# Shaping a minibinder for ChsH3

How can a binder satisfy exposed backbone groups while also fitting the greasy patches and charged side chains around them? That is the problem posed by this site on the MaoC-like domain of the enoyl-CoA hydratase ChsH3 from Mycobacterium tuberculosis.

Target sequence: APERAPDLQVAMPILPQQALLYRLCGDRNPLHSDPEFAAAAGFPRPILHGLCTYGMTCKAIVDALLDSDATAVAGYGARFAGVAYPGETLTVNVWKDGRRLVASVVAPT

Starting binder: QKLKIDPFLYLLGDDEKEEKKFFKKVLKKLLKEMYYDIYGKENYKKIVKEIKESGIKDKKDIKIRIREGAEVKYEHYLVKFLEIVNKREKN

Predicted complex (target, then binder):
């Protein structure tokens, strides 16, 4: 992340049922729905699908900066650094650099 | 603060009009699939007709209202769209 302050900060609430809703799209891995399975994998509770966080982040940026026009995007990628949990509210920090947007998505400490 | 994801995004240039037209066609098709999946084809047509007849004149407002009704799967279809967009960048 750039050292300067972000150009924009957007709150991104994750619904408590978000993973159960996203599961309807086909990824039925119990890591995202079953407390015992999540515990066996070392998590305190089921985690959100990485692709869901990835998609929600793009939507948040597009809605905040691109007038909800996803066709303004010519490329989108991300590095995953940690897991997100249903029910969290994350902060999306965005830095503008010409035609490039750099972001970081963080949870409070 | 704890970092979850570290994204980057490239914007389409104003001069890339053919690529913009292609992305619009792809997104329109994917959103139609989503709406048929969520609403059913017949119900989707009824919803669109009712919104047009309601007197809402702003095309952006109409699109937002339709998307809000189907938002449960929007992130998934957005990811599908982004996969196609990213593939075009490499070509």
């Amino acid at each position: 992340a750039p050292e300067r302050a972000p150009d924009l900060q957007v709150a991104m609430p994750i619904l408590p049922q978000q993973a159960l809703l996203y599961r309807l799209c086909g990824d039925r891995n119990p890591l995202h729905s079953d407390p015992e399975f999540a515990a066996a994998a070392g998590f305190p509770r089921p985690i959100l699908h990485g692709l869901c966080t990835y998609g929600m982040t793009c939507k948040a940026i597009v809605d905040a900066l691109l007038d909800s026009d996803a066709t303004a995007v010519a490329g989108y990628g991300a590095r995953f650094a940690g897991v997100a949990y249903p029910g969290e509210t994350l902060t999306v920090n965005v830095w503008k650099d010409g035609r490039r947007l750099v972001a970081s998505v963080v949870a409070p400490t | 603060q704890k970092l979850k994801i570290d994204p980057f995004l490239y914007l389409l240039g104003d001069d890339e009009k053919e690529e913009k037209k292609f992305f619009k066609k792809v997104l329109k098709k994917l959103l139609k699939e989503m709406y048929y999946d969520i609403y059913g084809k017949e119900n989707y047509k009824k919803i669109v007709k009712e919104i047009k007849e309601s007197g809402i004149k702003d095309k952006k407002d109409i699109k937002i209202r339709i998307r809000e009704g189907a938002e449960v799967k929007y992130e998934h279809y957005l990811v599908k769209f982004l996969e196609i967009v990213n593939k075009r960048e490499k070509n």

The 91-residue binder lays its first strand between target strands and rests its third helix against the target's helices. All structures and binding effects here are computed, not measured. Each step mutates the current lead, the best binder so far.

## Step 1

Problem: Strand residue Phe8 lies against target Gly77, and their backbones hydrogen-bond. What does Phe8 to Glu do?

Solution: The variant is predicted to bind better and becomes the current lead. Glu8 keeps the backbone bond and adds a salt bridge to target Arg100, the likely source of the gain.

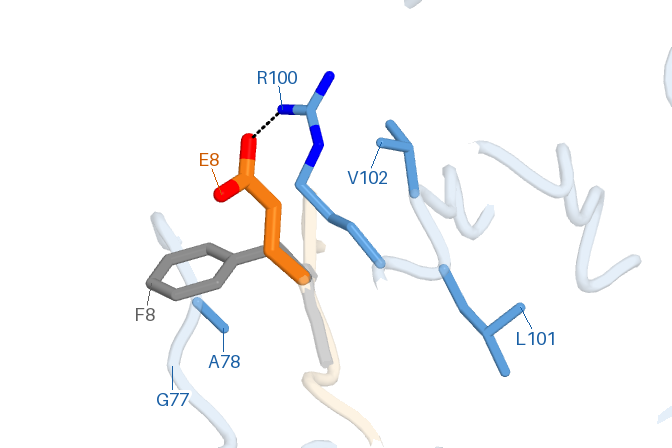
Phe8 to Glu near target Gly77 and Arg100, with the old side chain gray, the new one orange and target residues blue. Each close-up shows one of several predicted models, with close polar atoms joined by dashes; the description keeps to bonds found in a majority of the models.

## Step 2

Problem: Strand residue Leu9 nestles among target Ile61, Val73, Tyr76 and Leu101. How does Leu9 to Ile fare?

Solution: Predicted binding is about the same, so the lead stays. Isoleucine, similarly sized and hydrophobic, reaches the same partners.

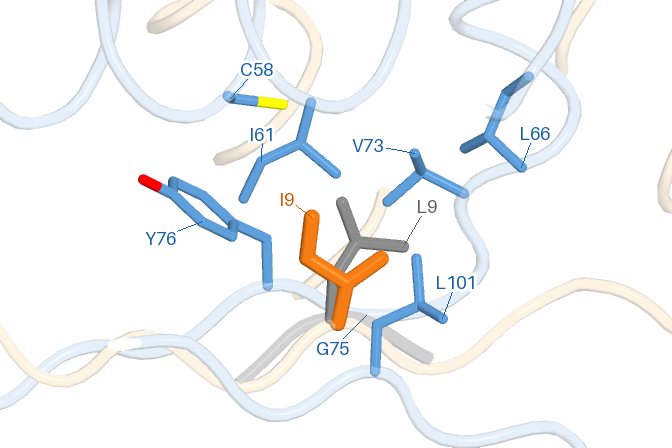
Leu9 to Ile among target Ile61, Val73, Tyr76 and Leu101.

## Step 3

Problem: In the binder's first helix, Phe23 touches target Thr71. What follows from Phe23 to Arg?

Solution: This design is predicted to bind slightly worse and is dropped. Arg23 retains that contact and hydrogen-bonds to the backbone of target Val73 and Ala74, which may not repay the cost of stripping water from its charge.

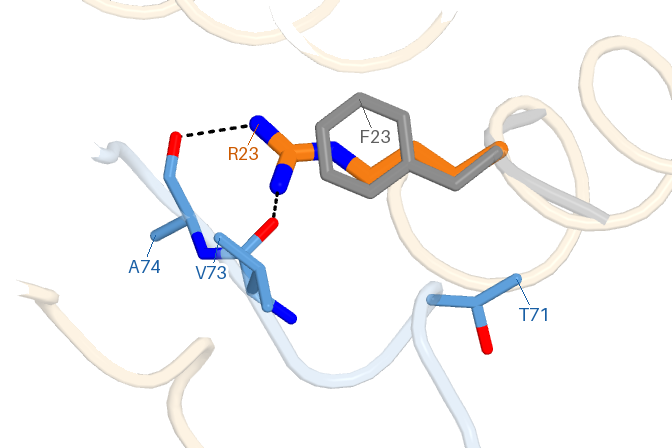
Phe23 to Arg beside target Thr71, Val73 and Ala74.

## Step 4

Problem: Strand residue Lys4 contacts target Val83, Leu90 and Val105 and forms a salt bridge with Glu88. What happens with Lys4 to Ala?

Solution: The prediction hardly moves, and Lys4 stays. Alanine loses those side-chain contacts but preserves backbone bonds to target Ala81, Gly82 and Val105, suggesting that the backbone matters more here.

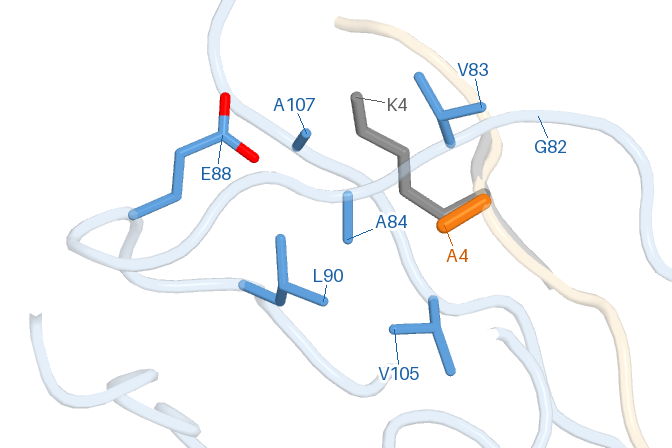
Lys4 to Ala near target Val83, Glu88 and Val105.

## Step 5

Problem: Strand residue Tyr10 rests on target Gly75 and Arg100. How does Tyr10 to Leu compare?

Solution: It is predicted to bind about equally well, leaving the lead unchanged. Leu10 keeps the backbone pairing and touches target Ala74, Gly75 and Arg99, perhaps an even trade in this design.

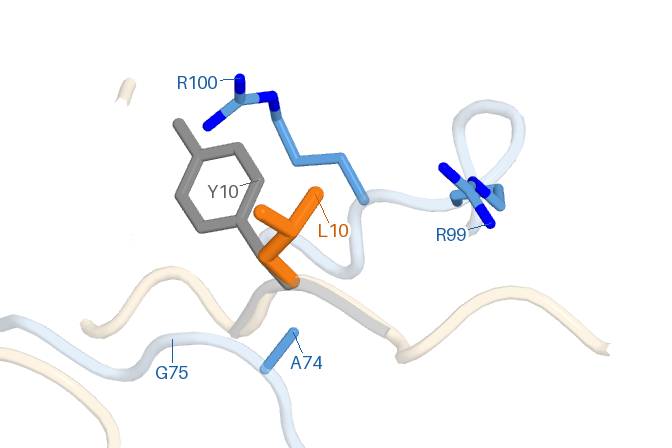
Tyr10 to Leu beside target Ala74, Gly75, Arg99 and Arg100.

## Step 6

Problem: The backbone of Lys4 pairs with target Ala81, Gly82 and Val105. What does Lys4 to Pro do?

Solution: Slightly worse binding is predicted, so lysine remains. Proline touches target Val83, Val105 and Val106 but has no amide hydrogen to donate. The backbone bond to Val105, which alanine preserves, disappears, probably explaining the difference.

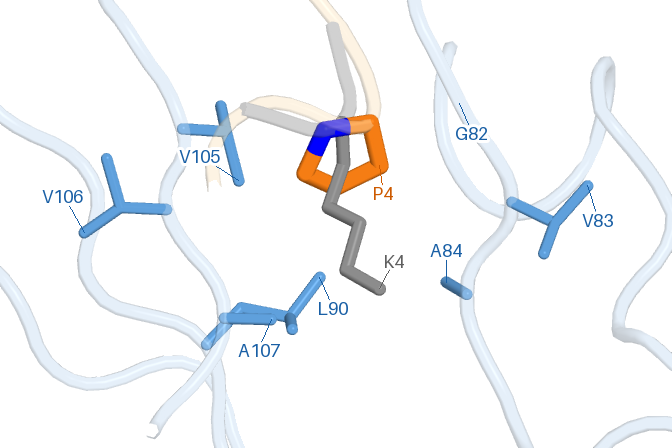
Lys4 to Pro near target Val83, Val105 and Val106.

## Step 7

Problem: Strand residue Pro7 sits among target Tyr76, Ala78, Ala103 and Val105. How does Pro7 to His fare?

Solution: The variant is predicted to bind worse and is set aside. His7 adds contact with target Thr57 and a hydrogen bond to Tyr76, but a larger, polar ring may suit this mostly hydrophobic space poorly.

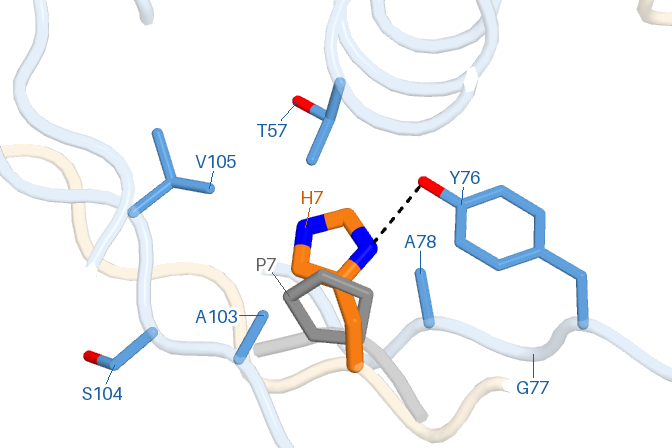
Pro7 to His among target Thr57, Tyr76 and Val105.

## Step 8

Problem: Leu9 faces the pocket lined by target Ile61, Val73, Tyr76 and Leu101. What about Leu9 to Tyr?

Solution: Predicted binding is worse, and leucine stays. Tyr9 keeps those neighbors and hydrogen-bonds to the backbone of target Thr57 and Cys58. Since isoleucine is tolerated, the pocket probably prefers a smaller, nonpolar occupant.

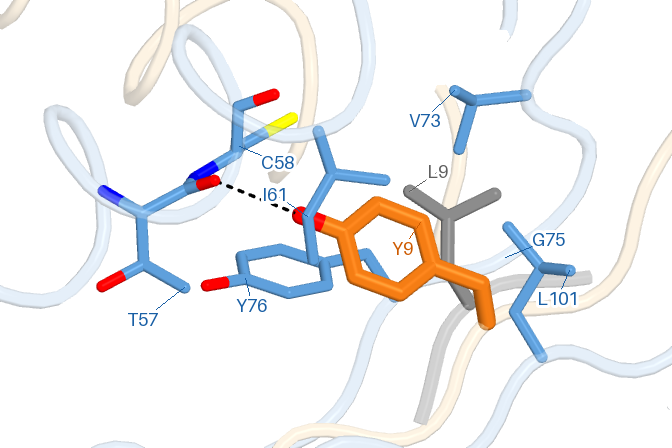
Leu9 to Tyr near target Thr57, Cys58 and Ile61.

## Step 9

Problem: In the binder's third helix, Lys73 touches target Cys25. What follows from Lys73 to Met?

Solution: This variant is predicted to bind better and takes over as the current lead. Met73 touches the same cysteine, so its own contacts do not explain the gain. Changes elsewhere may contribute: binder Glu50 forms a salt bridge with target Arg28, and binder Arg65 meets target Gln17 and Leu21.

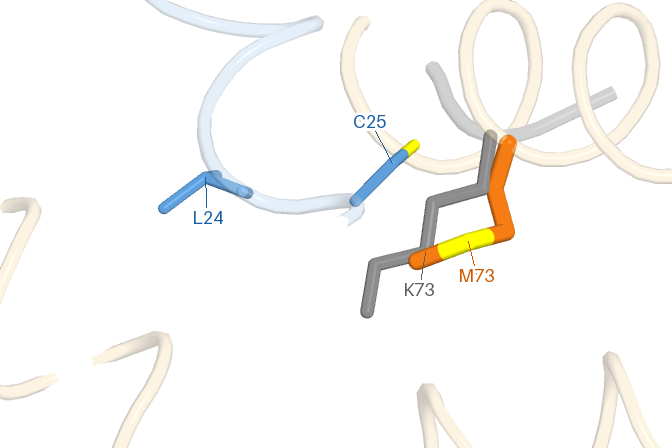
Lys73 to Met beside target Leu24 and Cys25.

## Step 10

Problem: Leu12, in the loop after the binder's strand, contacts target Ala72 and Ala74. What does Leu12 to Phe do?

Solution: Far worse binding is predicted, and the mutation is discarded. Phe12 additionally reaches target Thr71 and Val73, while binder Leu9 and Tyr10 lose some packing. The bulky ring may unsettle the adjoining strand.

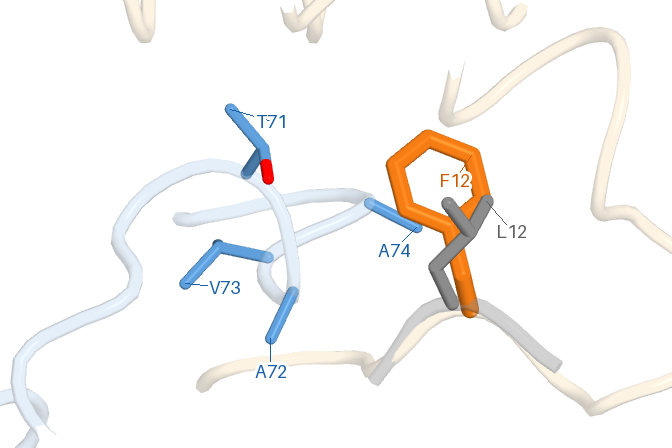
Leu12 to Phe against target Thr71, Ala72, Val73 and Ala74.

## Step 11

Problem: Leu9 still contacts target Ile61, Val73, Tyr76 and Leu101. How does Leu9 to Ile fare with binder Met73 present?

Solution: Predicted binding is essentially unchanged, as is the lead. Ile9 keeps the same partners, again suggesting that either shape fits.

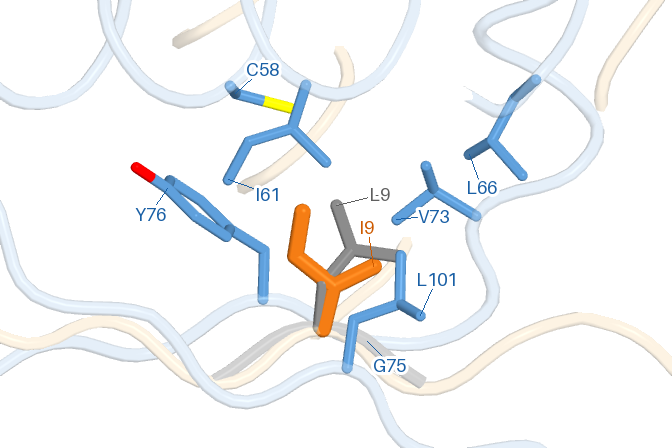
Leu9 to Ile near target Ile61, Val73, Tyr76 and Leu101.

## Step 12

Problem: Early in the strand, Leu3 touches target Ala81 and Ser104. What happens with Leu3 to Glu?

Solution: The variant is predicted to bind about as well and is not adopted. Glu3 forms a salt bridge with target Arg79, plausibly offsetting the lost packing.

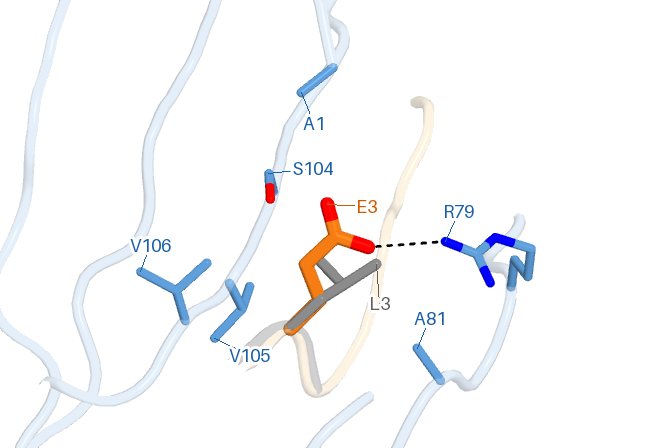
Leu3 to Glu near target Arg79, Ala81 and Ser104.

## Step 13

Problem: Tyr10 still lies against target Gly75 and Arg100. What does Tyr10 to Leu do in the current lead?

Solution: This time it is predicted to bind worse, so tyrosine stays. Leu10 makes the same contacts as in step 5, so these cannot explain the different outcome. Tolerance here seems to depend on the rest of the binder.

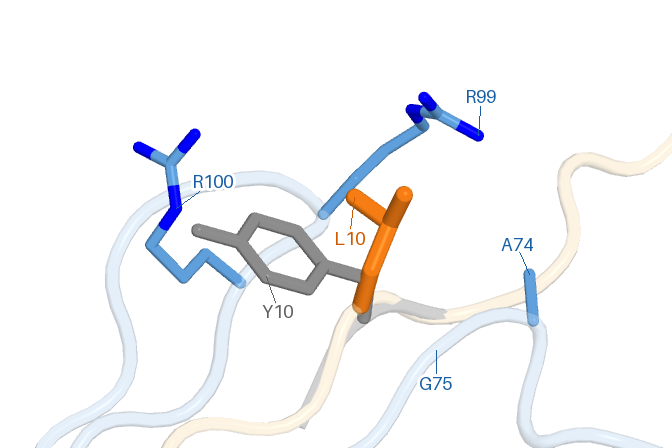
Tyr10 to Leu near target Gly75, Arg99 and Arg100.

## Step 14

Problem: Pro7 contacts target Tyr76, Ala103 and Val105. In the binder's third helix, Val85 touches target Ala74, and Asn86 hydrogen-bonds to the backbone of target Tyr76. What do Pro7 to Ala, Val85 to Asn and Asn86 to Gln do together?

Solution: The combination is predicted to bind far worse and is dropped. Ala7 keeps its backbone bond but leans only on target Ala78, Asn85 grazes target Val73, and Gln86 preserves the bond to Tyr76. Lost hydrophobic packing is a plausible cause, though no single mutation can be blamed.

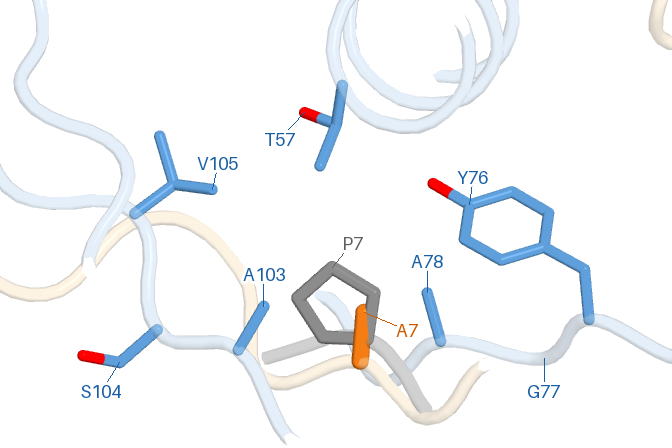
Pro7 to Ala among target Tyr76, Ala78, Ala103 and Val105.

## Step 15

Problem: Lys4 touches target Val83 and Leu90, its neighbor Ile5 sits among target Tyr54, Ala78, Phe80 and Val105, and binder Val85 meets target Ala74. What follows from combining Lys4 to Ala, Ile5 to Glu and Val85 to Ala?

Solution: Predicted binding is far worse, and the lead stands. Ala4 keeps its backbone bonds, Glu5 puts a charge among hydrophobic residues, and Ala85 scarcely reaches the target. Given step 4, suspicion falls on the latter two mutations, but neither is isolated.

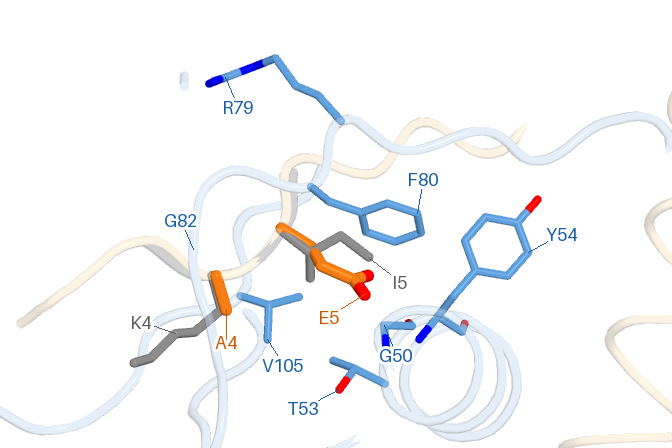
Ile5 to Glu and Lys4 to Ala near target Tyr54, Phe80 and Val105.

## Step 16

Problem: Along the binder's third helix, Arg65 contacts target Gln17 and Leu21, Gly69 just brushes that leucine, and Met73 touches target Cys25. How do Arg65 to Met, Gly69 to Leu and Met73 to Lys fare together?

Solution: This design is predicted to bind better and becomes the current lead. Met65 rests on target Leu21, and Leu69 covers target Leu21 and Leu24. Lys73 keeps the cysteine contact and hydrogen-bonds to the backbone of target Leu24. Better coverage of the leucine patch probably helps, although the credit belongs to the set.

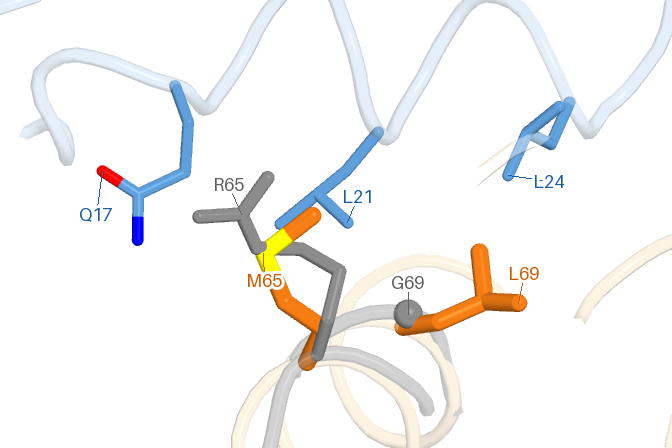
Arg65 to Met and Gly69 to Leu beside target Gln17, Leu21 and Leu24.

## What this target wants

The best design comes from step 16 and is predicted to bind far better than the start. It carries Phe8 to Glu, Arg65 to Met and Gly69 to Leu, with position 73 back at lysine.

Final binder: QKLKIDPELYLLGDDEKEEKKFFKKVLKKLLKEMYYDIYGKENYKKIVKEIKESGIKDKKDIKIMIRELAEVKYEHYLVKFLEIVNKREKN

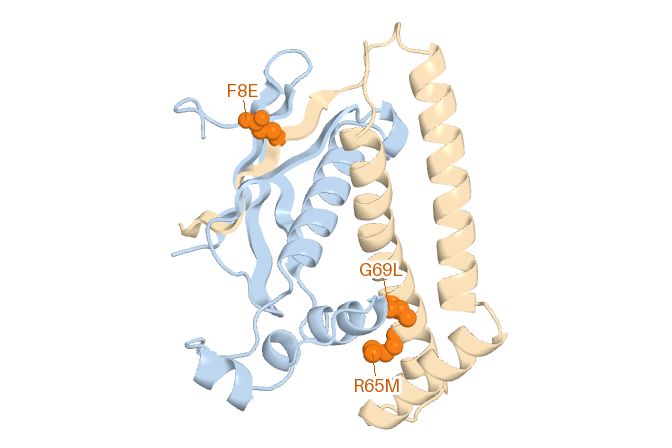
The final complex, with the target pale blue, the binder pale orange and side chains that differ from the start as orange spheres.

The predictions favor a binder strand with intact backbone pairing, nonpolar Ile5 and Pro7, and leucine or isoleucine at position 9. They favor glutamate at 8, facing target Arg100, and leucine at 12, while tyrosine is the safer choice at 10. Position 3 tolerates glutamate, and position 4 alanine.

On the binder's third helix, they favor hydrophobic residues at 65 and 69, tested only together, over target Leu21 and Leu24. Val85 seems worth keeping, though that evidence also comes from combinations, and the choice at 73 remains unsettled.

The predictions argue against proline at 4, histidine at 7, tyrosine at 9, phenylalanine at 12, arginine at 23 and probably a charge at 5. Several of these add contacts yet fare worse, so matching size and polarity appears to matter more than touching more of the target.